Scientist: The target is a RelE/ParE family toxin from Campylobacterota. Its site mixes greasy helical side chains with charged ones, beside an exposed strand. How does a nanobody cover the grease while satisfying the polar groups?

The target is: MQIIRDEKYILKLQSILNFIAKDSFDRANQFKNNLDNQIDNLVNMPLKCRKSIYFSDENIRDLIFMGYVIPYKIDENRITIIGINKYKDSLF

The starting nanobody is: QLQLVESGGGLVQAGGSMRLSCAASGSISNYVMGWHRQAPGKQRELVAAIGDRGTYYDDSVKGRFTISRDNTKNTVYLQMNSLKVEDTAVYYCARLDRKTYTWDYWGQGTQVTVSS

Backbone model:
């Protein structure tokens, strides 16, 4: 099982980490390392997270991490991390 | 050590077109490459990016700018159409490290000036 991180995720995470780092480099590194660990663990239990509330595709799940939503898509041999967004009421 | 060299900037009238190039001294495959700009008195902002799986555009340039790359020449392009005075800035090419999520290499920049 391979994990692929889409460019949208990488660019949004870069922006989030840069924002956190203005307050604390240690907190930014902890955020990054803890999130990367949870993403890497998805290969063990890919259906662990609930179905996405932002996408209609049944193969897309939402990982919730520290107030962020990280949608990912599950395929036969691949998990694709699609993005990362602050949890918001604006979708309803 | 990767070097990035921008070219193609200059003076253009509003409504015109311009193509920027960013030549890399090494491979750009498997990296996210980006064009940033900094207008006088403003912070540097990401304008467009390209990776293995897709592209990104800032809302202010969508439909007007197109990022592309040629991996055999290690070159990234920014085609800028329908230019506006507010597009006036120094444009920088940069590389994103996918492991650290940082822009770790930057070009020296090329000036784009759009006159009315």
């Amino acid at each position: 099982m391979q994990i692929i991180r889409d460019e949208k995720y990488i660019l949004k995470l870069q922006s989030i980490l840069n924002f956190i780092a203005k307050d604390s480099f240690d907190r930014a590194n902890q955020f990054k390392n803890n999130l990367d660990n949870q993403i890497d663990n998805l290969v063990n239990m890919p259906l662990k997270c609930r179905k996405s509330i932002y996408f209609s595709d049944e193969n897309i799940r939402d990982l919730i991490f520290m107030g962020y939503v990280i949608p990912y898509k599950i395929d036969e041999n691949r998990i694709t991390i699609i993005g990362i967004n602050k949890y918001k009421d604006s979708l309803f | 050590q990767l070097q990035l060299v921008e070219s193609g900037g200059g003076l253009v009238q509003a409504g015109g077109s311009m193509r920027l190039s960013c030549a890399a001294s090494g491979s750009i495959s498997n990296y996210v490459m980006g064009w940033h700009r900094q207008a006088p008195g403003k912070q540097r902002e990401l304008v467009a990016a390209i990776g293995d799986r897709g592209t990104y555009y800032d809302d202010s340039v969508k439909g007007r700018f197109t990022i592309s790359r040629d991996n055999t020449k290690n070159t990234v392009y920014l085609q800028m159409n329908s230019l506006k005075v507010e597009d006036t800035a120094v444009y920088y090419c940069a590389r994103l490290d996918r492991k650290t999520y940082t822009w770790d290499y930057w070009g020296q920049g090329t000036q784009v000036t759009v006159s009315s």

Colleague: We can compare each mutant with the working design, the best so far. All structures and effects of edits are inferred by computation, not measured. Numbering is sequential, following no antibody scheme, and residues are the binder's unless I say target.

Scientist: How would a binder carrying D52N+L96F fare?

Colleague: Likely far worse than the start, with no reliable pose. Asp52 in CDR2 makes a backbone hydrogen bond with target Glu7, and Leu96 in CDR3 rests against target Ile10 and Gln14. Those contacts don't explain the drop.

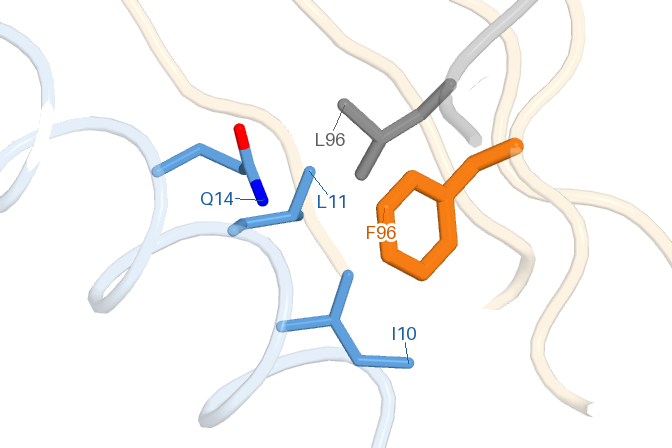
L96F near target Ile10, Leu11 and Gln14, with the old side chain gray, the new orange and target residues blue. These views use one predicted model apiece and draw its polar contacts as dashes; the text follows the consensus of the predictions, so the two can differ.

Scientist: Is G51L+R98E predicted to be less sticky?

Colleague: Yes, its predicted grip is much weaker. Arg98 forms a salt bridge with target Glu7, which glutamate may repel instead. Leucine could also crowd the spot where Gly51 grazes that residue.

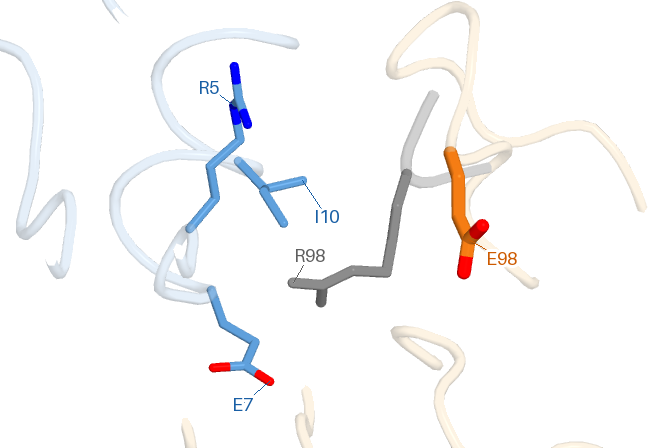
R98E overlaid on the earlier pose, near target Arg5, Glu7 and Ile10.

Scientist: Is R98Y+W103Q an improvement?

Colleague: No, a large predicted step backward, with no dependable placement. Tyrosine cannot keep Arg98's salt bridge, and glutamine lacks the broad ring that Trp103 lays against target Leu11. Either loss could matter.

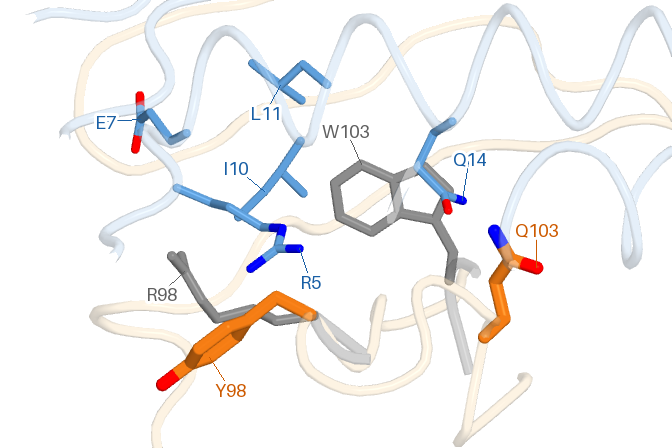
R98Y+W103Q near target Glu7, Ile10 and Leu11.

Scientist: Does G51H+Y101W gain or lose affinity?

Colleague: It is predicted to lose a great deal. Tyr101 touches target Ile10, Leu13, Gln14, Leu17 and Lys32, and hydrogen-bonds to target Asp36. Tryptophan is larger and lacks the hydroxyl, so it may fit poorly, as may histidine replacing tiny Gly51.

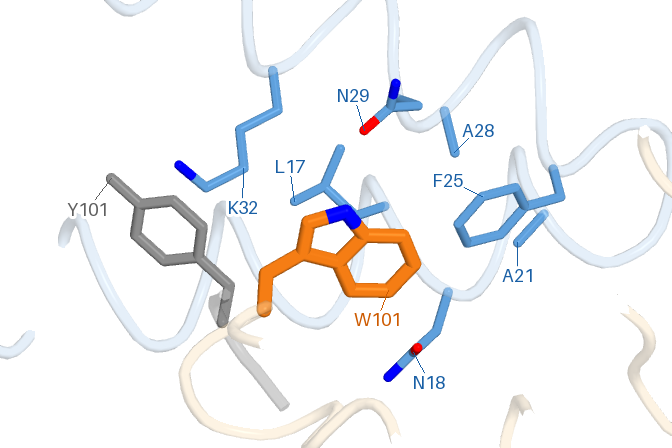
Y101W near target Leu17, Phe25 and Lys32.

Scientist: How would D52N+R53G+R98E compare?

Colleague: Likely far worse. Arg53 and Arg98 pair with target Asp6 and Glu7 respectively. Removing both positive charges while introducing glutamate probably suits this acidic patch badly.

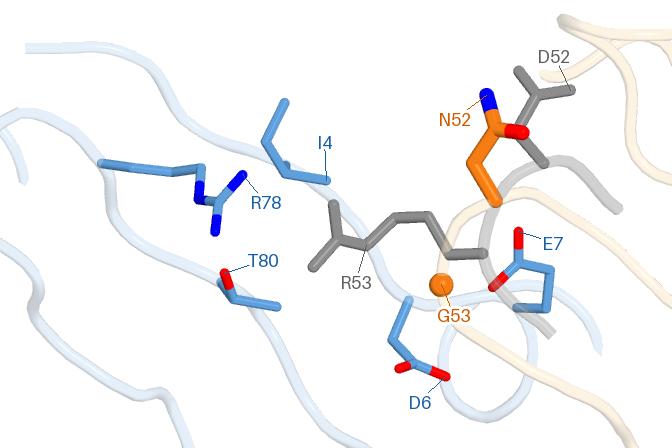
D52N+R53G near target Ile4, Asp6 and Glu7.

Scientist: Should we expect G51K+D52K to be less sticky?

Colleague: Yes, far less in the prediction, with no settled pose. Both positions lie by target Glu7, so lysines look attractive, but their long side chains may not fit where the loop's backbone approaches so closely.

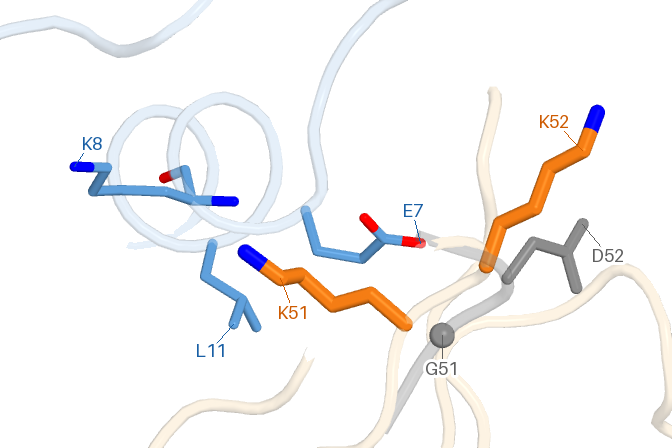
G51K+D52K overlaid on the earlier pose, near target Glu7, Lys8 and Leu11.

Scientist: Does K99N+W103Q improve on the working design?

Colleague: No, it is a predicted step backward. Asn99 loses Lys99's faint touch on target Lys32, and Gln103 trades packing against target Leu11 for a hydrogen bond to target Gln14. The pose shifts, bringing Leu46 into contact but pulling Ala49 off target Leu11. Covering less of that leucine may be the cost.

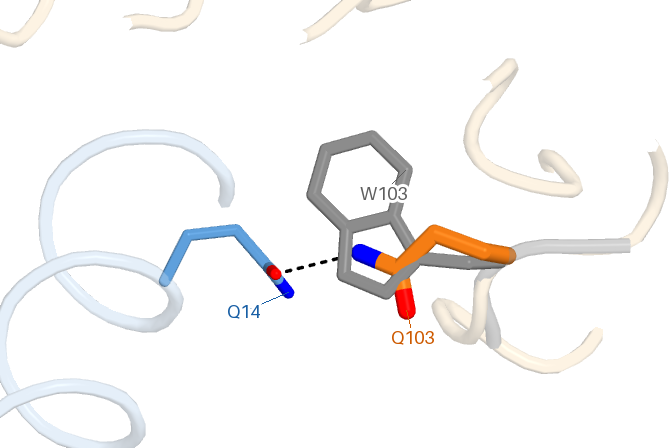
W103Q near target Gln14, with the old binder overlaid on the new pose.

Scientist: Does R53G+L96F+R98Q gain or lose affinity?

Colleague: Predicted affinity falls sharply. The salt bridges to target Asp6 and Glu7 both become impossible, and glycine may loosen CDR2, but the three edits cannot be separated.

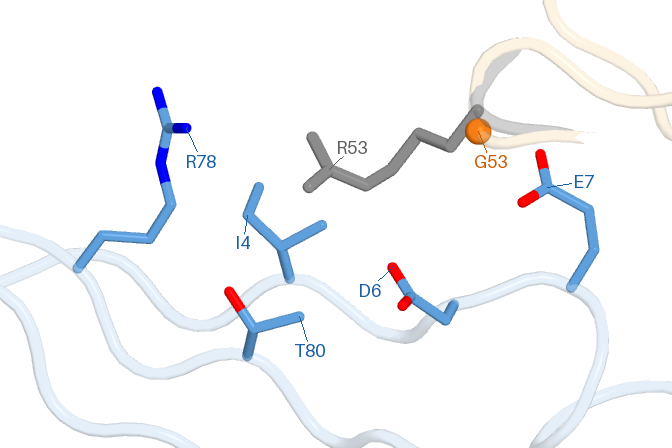
R53G overlaid on the earlier pose, near target Ile4, Asp6 and Glu7.

Scientist: How would the binder fare with R53D+R98G?

Colleague: Likely far worse. Aspartate would face target Asp6 with a like charge, while glycine removes the side chain that reaches target Glu7 and Ile10.

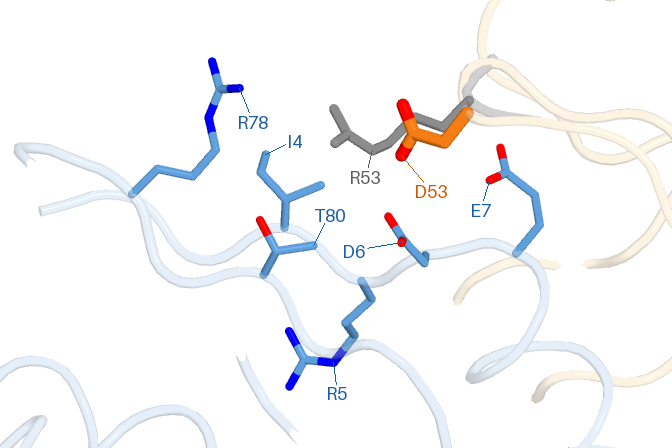
R53D overlaid on the earlier pose, near target Asp6, Glu7 and Arg78.

Scientist: Is Y56Q+L96F+Y101S predicted to be less sticky?

Colleague: No, it is predicted to be stickier, and becomes the working design. Gln56 keeps contact with target Leu11 and adds target Ser15, while Phe96 covers target Ile10. Ser101 gives up tyrosine's broad packing but still hydrogen-bonds to target Asp36, touches target Arg5 and makes a backbone hydrogen bond with target Lys32.

The pose shifts, setting framework Gln43 and Leu46 against target Phe25 and Gln14, and bringing Asp52's charge near target Glu7. Perhaps shrinking residue 101 makes room for Phe96, though no edit is isolated.

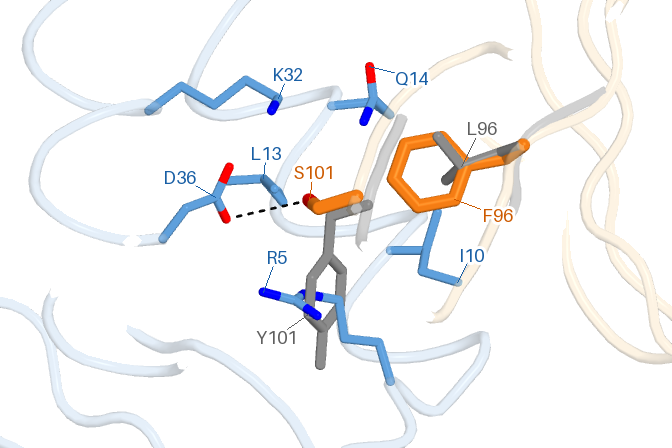
L96F+Y101S near target Arg5, Ile10, Lys32 and Asp36, with the old binder overlaid on the new pose.

Scientist: Is R98Q+S101E an improvement on that?

Colleague: No, a large predicted setback. Glutamate would put an acid where Ser101 bonds to target Asp36, plausibly causing repulsion. Arg98's hydrogen bonds with target Arg5 might also be disturbed.

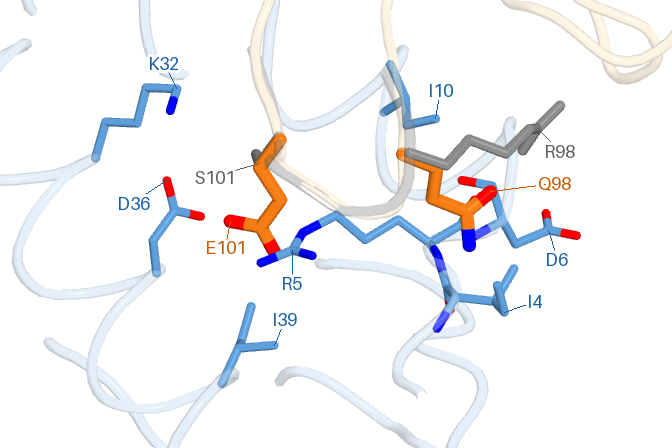
R98Q+S101E overlaid on the earlier pose, near target Arg5, Lys32 and Asp36.

Scientist: Does T100S+T102D gain or lose affinity?

Colleague: It gains predicted affinity, and both edits carry forward. Residue 100 has no lasting contact before or after, and residue 102 still only brushes target Lys32. Aspartate might attract that lysine, but Arg98 and Lys99 each lose a backbone hydrogen bond with target Arg5, so the contacts don't explain the gain.

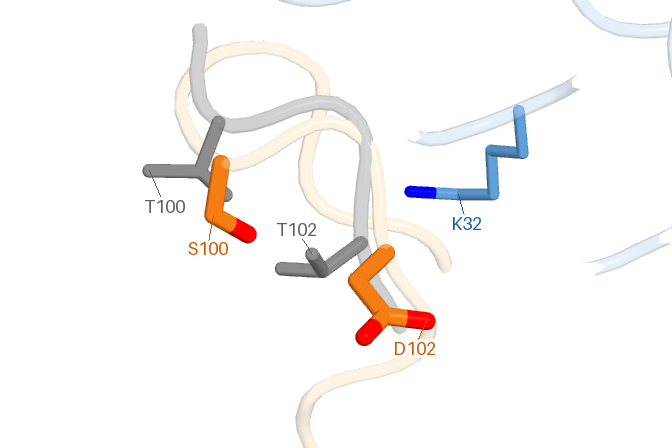
T100S+T102D with target Lys32.

Scientist: How would R98Q+K99S fare?

Colleague: Likely far worse, with no trustworthy pose. Arg98 bonds to target Arg5's backbone and leans on target Ile10, while Lys99 hardly reaches the target. Losing two positive charges may matter, but the cause is unclear.

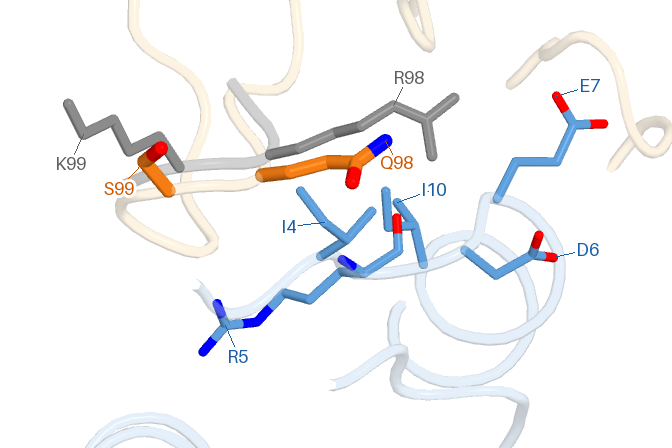
R98Q+K99S overlaid on the earlier pose, near target Arg5, Glu7 and Ile10.

Scientist: Is G51S+D58Y+D102F expected to be less sticky?

Colleague: Yes, modelled binding is much weaker. Asp58 hydrogen-bonds to target Asn18 and forms a salt bridge with target Lys22, a pairing tyrosine cannot reproduce. Added bulk at 51 and 102 could contribute too.

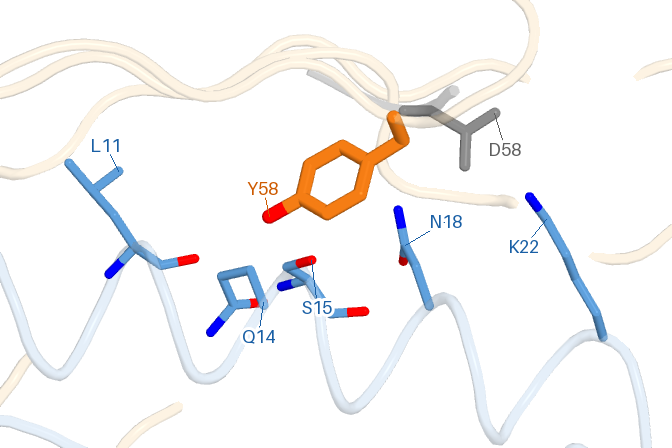
D58Y overlaid on the earlier pose, near target Asn18 and Lys22.

Scientist: Does D58Q+F96K improve matters?

Colleague: No, this mutant is predicted to be far worse. Glutamine removes the charge facing target Lys22, and lysine puts a charge against greasy target Ile10. Both are plausible penalties.

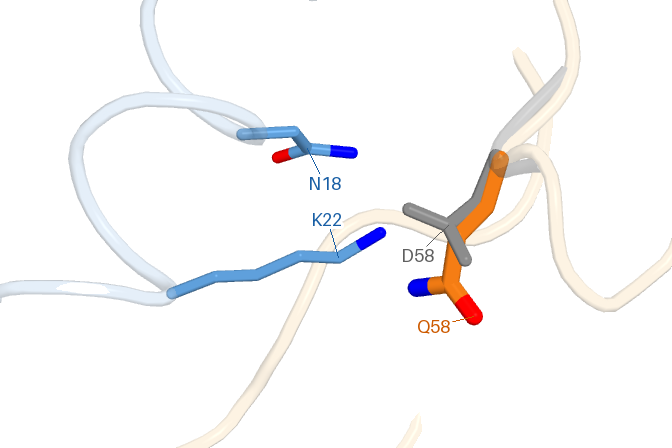
D58Q overlaid on the earlier pose, near target Asn18 and Lys22.

Scientist: Does affinity rise or fall with D52R+F96D?

Colleague: It is computed to fall steeply. Arginine removes the like charge beside target Glu7 but may be too bulky, and aspartate is probably a poor substitute for the ring covering target Ile10.

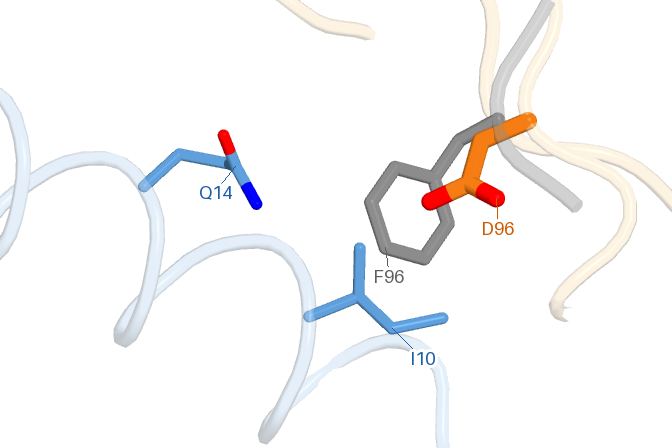
F96D overlaid on the earlier pose, near target Ile10 and Gln14.

Scientist: How would D52N+R98Q fare against the working design?

Colleague: Likely better, and both edits are kept. Asn52 preserves the backbone hydrogen bond with target Glu7 without the like charge. Gln98 leaves target Ile10 for target Ile4 and adds a backbone hydrogen bond with target Arg5, though Gln56 loses a hydrogen bond to target Ser15. Both edits also appear in much poorer mutants, so their value seems to depend on the surrounding sequence.

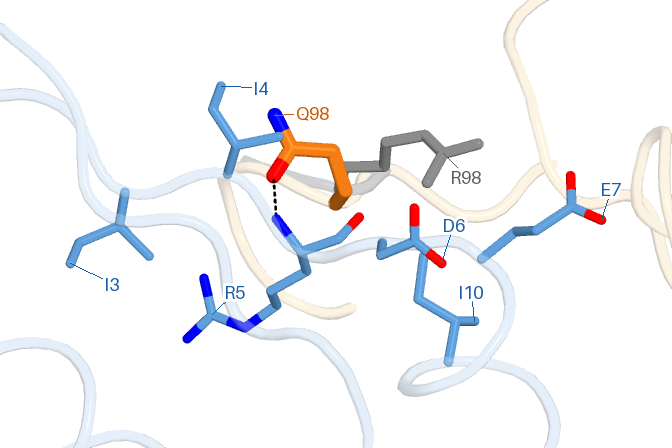
R98Q near target Ile4, Arg5 and Ile10.

Scientist: Is V32K+S101I predicted to be less sticky?

Colleague: Yes, its expected grip is far weaker. Val32 in CDR1 nestles against target Glu7 and Ile10, where lysine may not fit despite the nearby acid. Isoleucine lacks the hydroxyl that Ser101 can offer target Asp36.

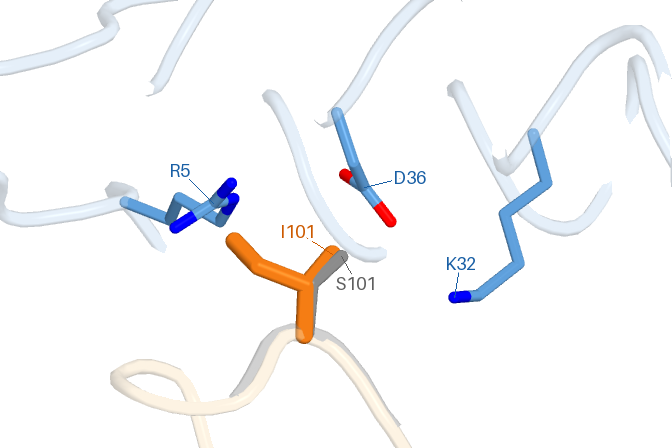
S101I overlaid on the earlier pose, near target Arg5, Lys32 and Asp36.

Scientist: Which design is best overall?

Colleague: The one carrying D52N+Y56Q+L96F+R98Q+T100S+Y101S+T102D. It is predicted to be far better than the start, with a confidently modelled interface.

Its sequence is: QLQLVESGGGLVQAGGSMRLSCAASGSISNYVMGWHRQAPGKQRELVAAIGNRGTQYDDSVKGRFTISRDNTKNTVYLQMNSLKVEDTAVYYCARFDQKSSDWDYWGQGTQVTVSS

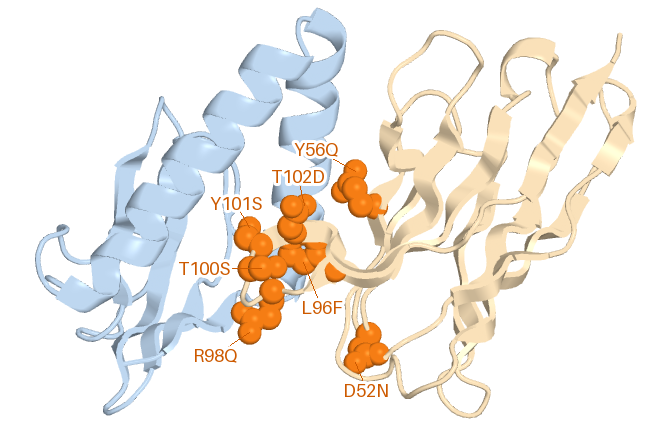
The final complex, with the target pale blue, the binder pale orange and side chains that differ from the start as orange spheres.

Scientist: What does this target want from a binder?

Colleague: The predictions favor nonpolar cover for target Ile10 from Val32 and Phe96, with Leu46 and Trp103 against target Gln14, Gln56 over target Leu11 and Gln43 against target Phe25. Around these they favor matched charges: Arg53 for target Asp6, and Asp58 for target Lys22. Neutral polar residues complete the interface, with Asn52 beside target Glu7, Gln98 along the target's strand and small Ser101 bonding to target Asp36.

They disfavor mutants with anything larger than glycine at 51, long basic side chains at 52, charge at 32 or 96, glutamate or isoleucine at 101, or loss of Arg53 or Asp58. Every mutant combines edits, so each preference remains an inference.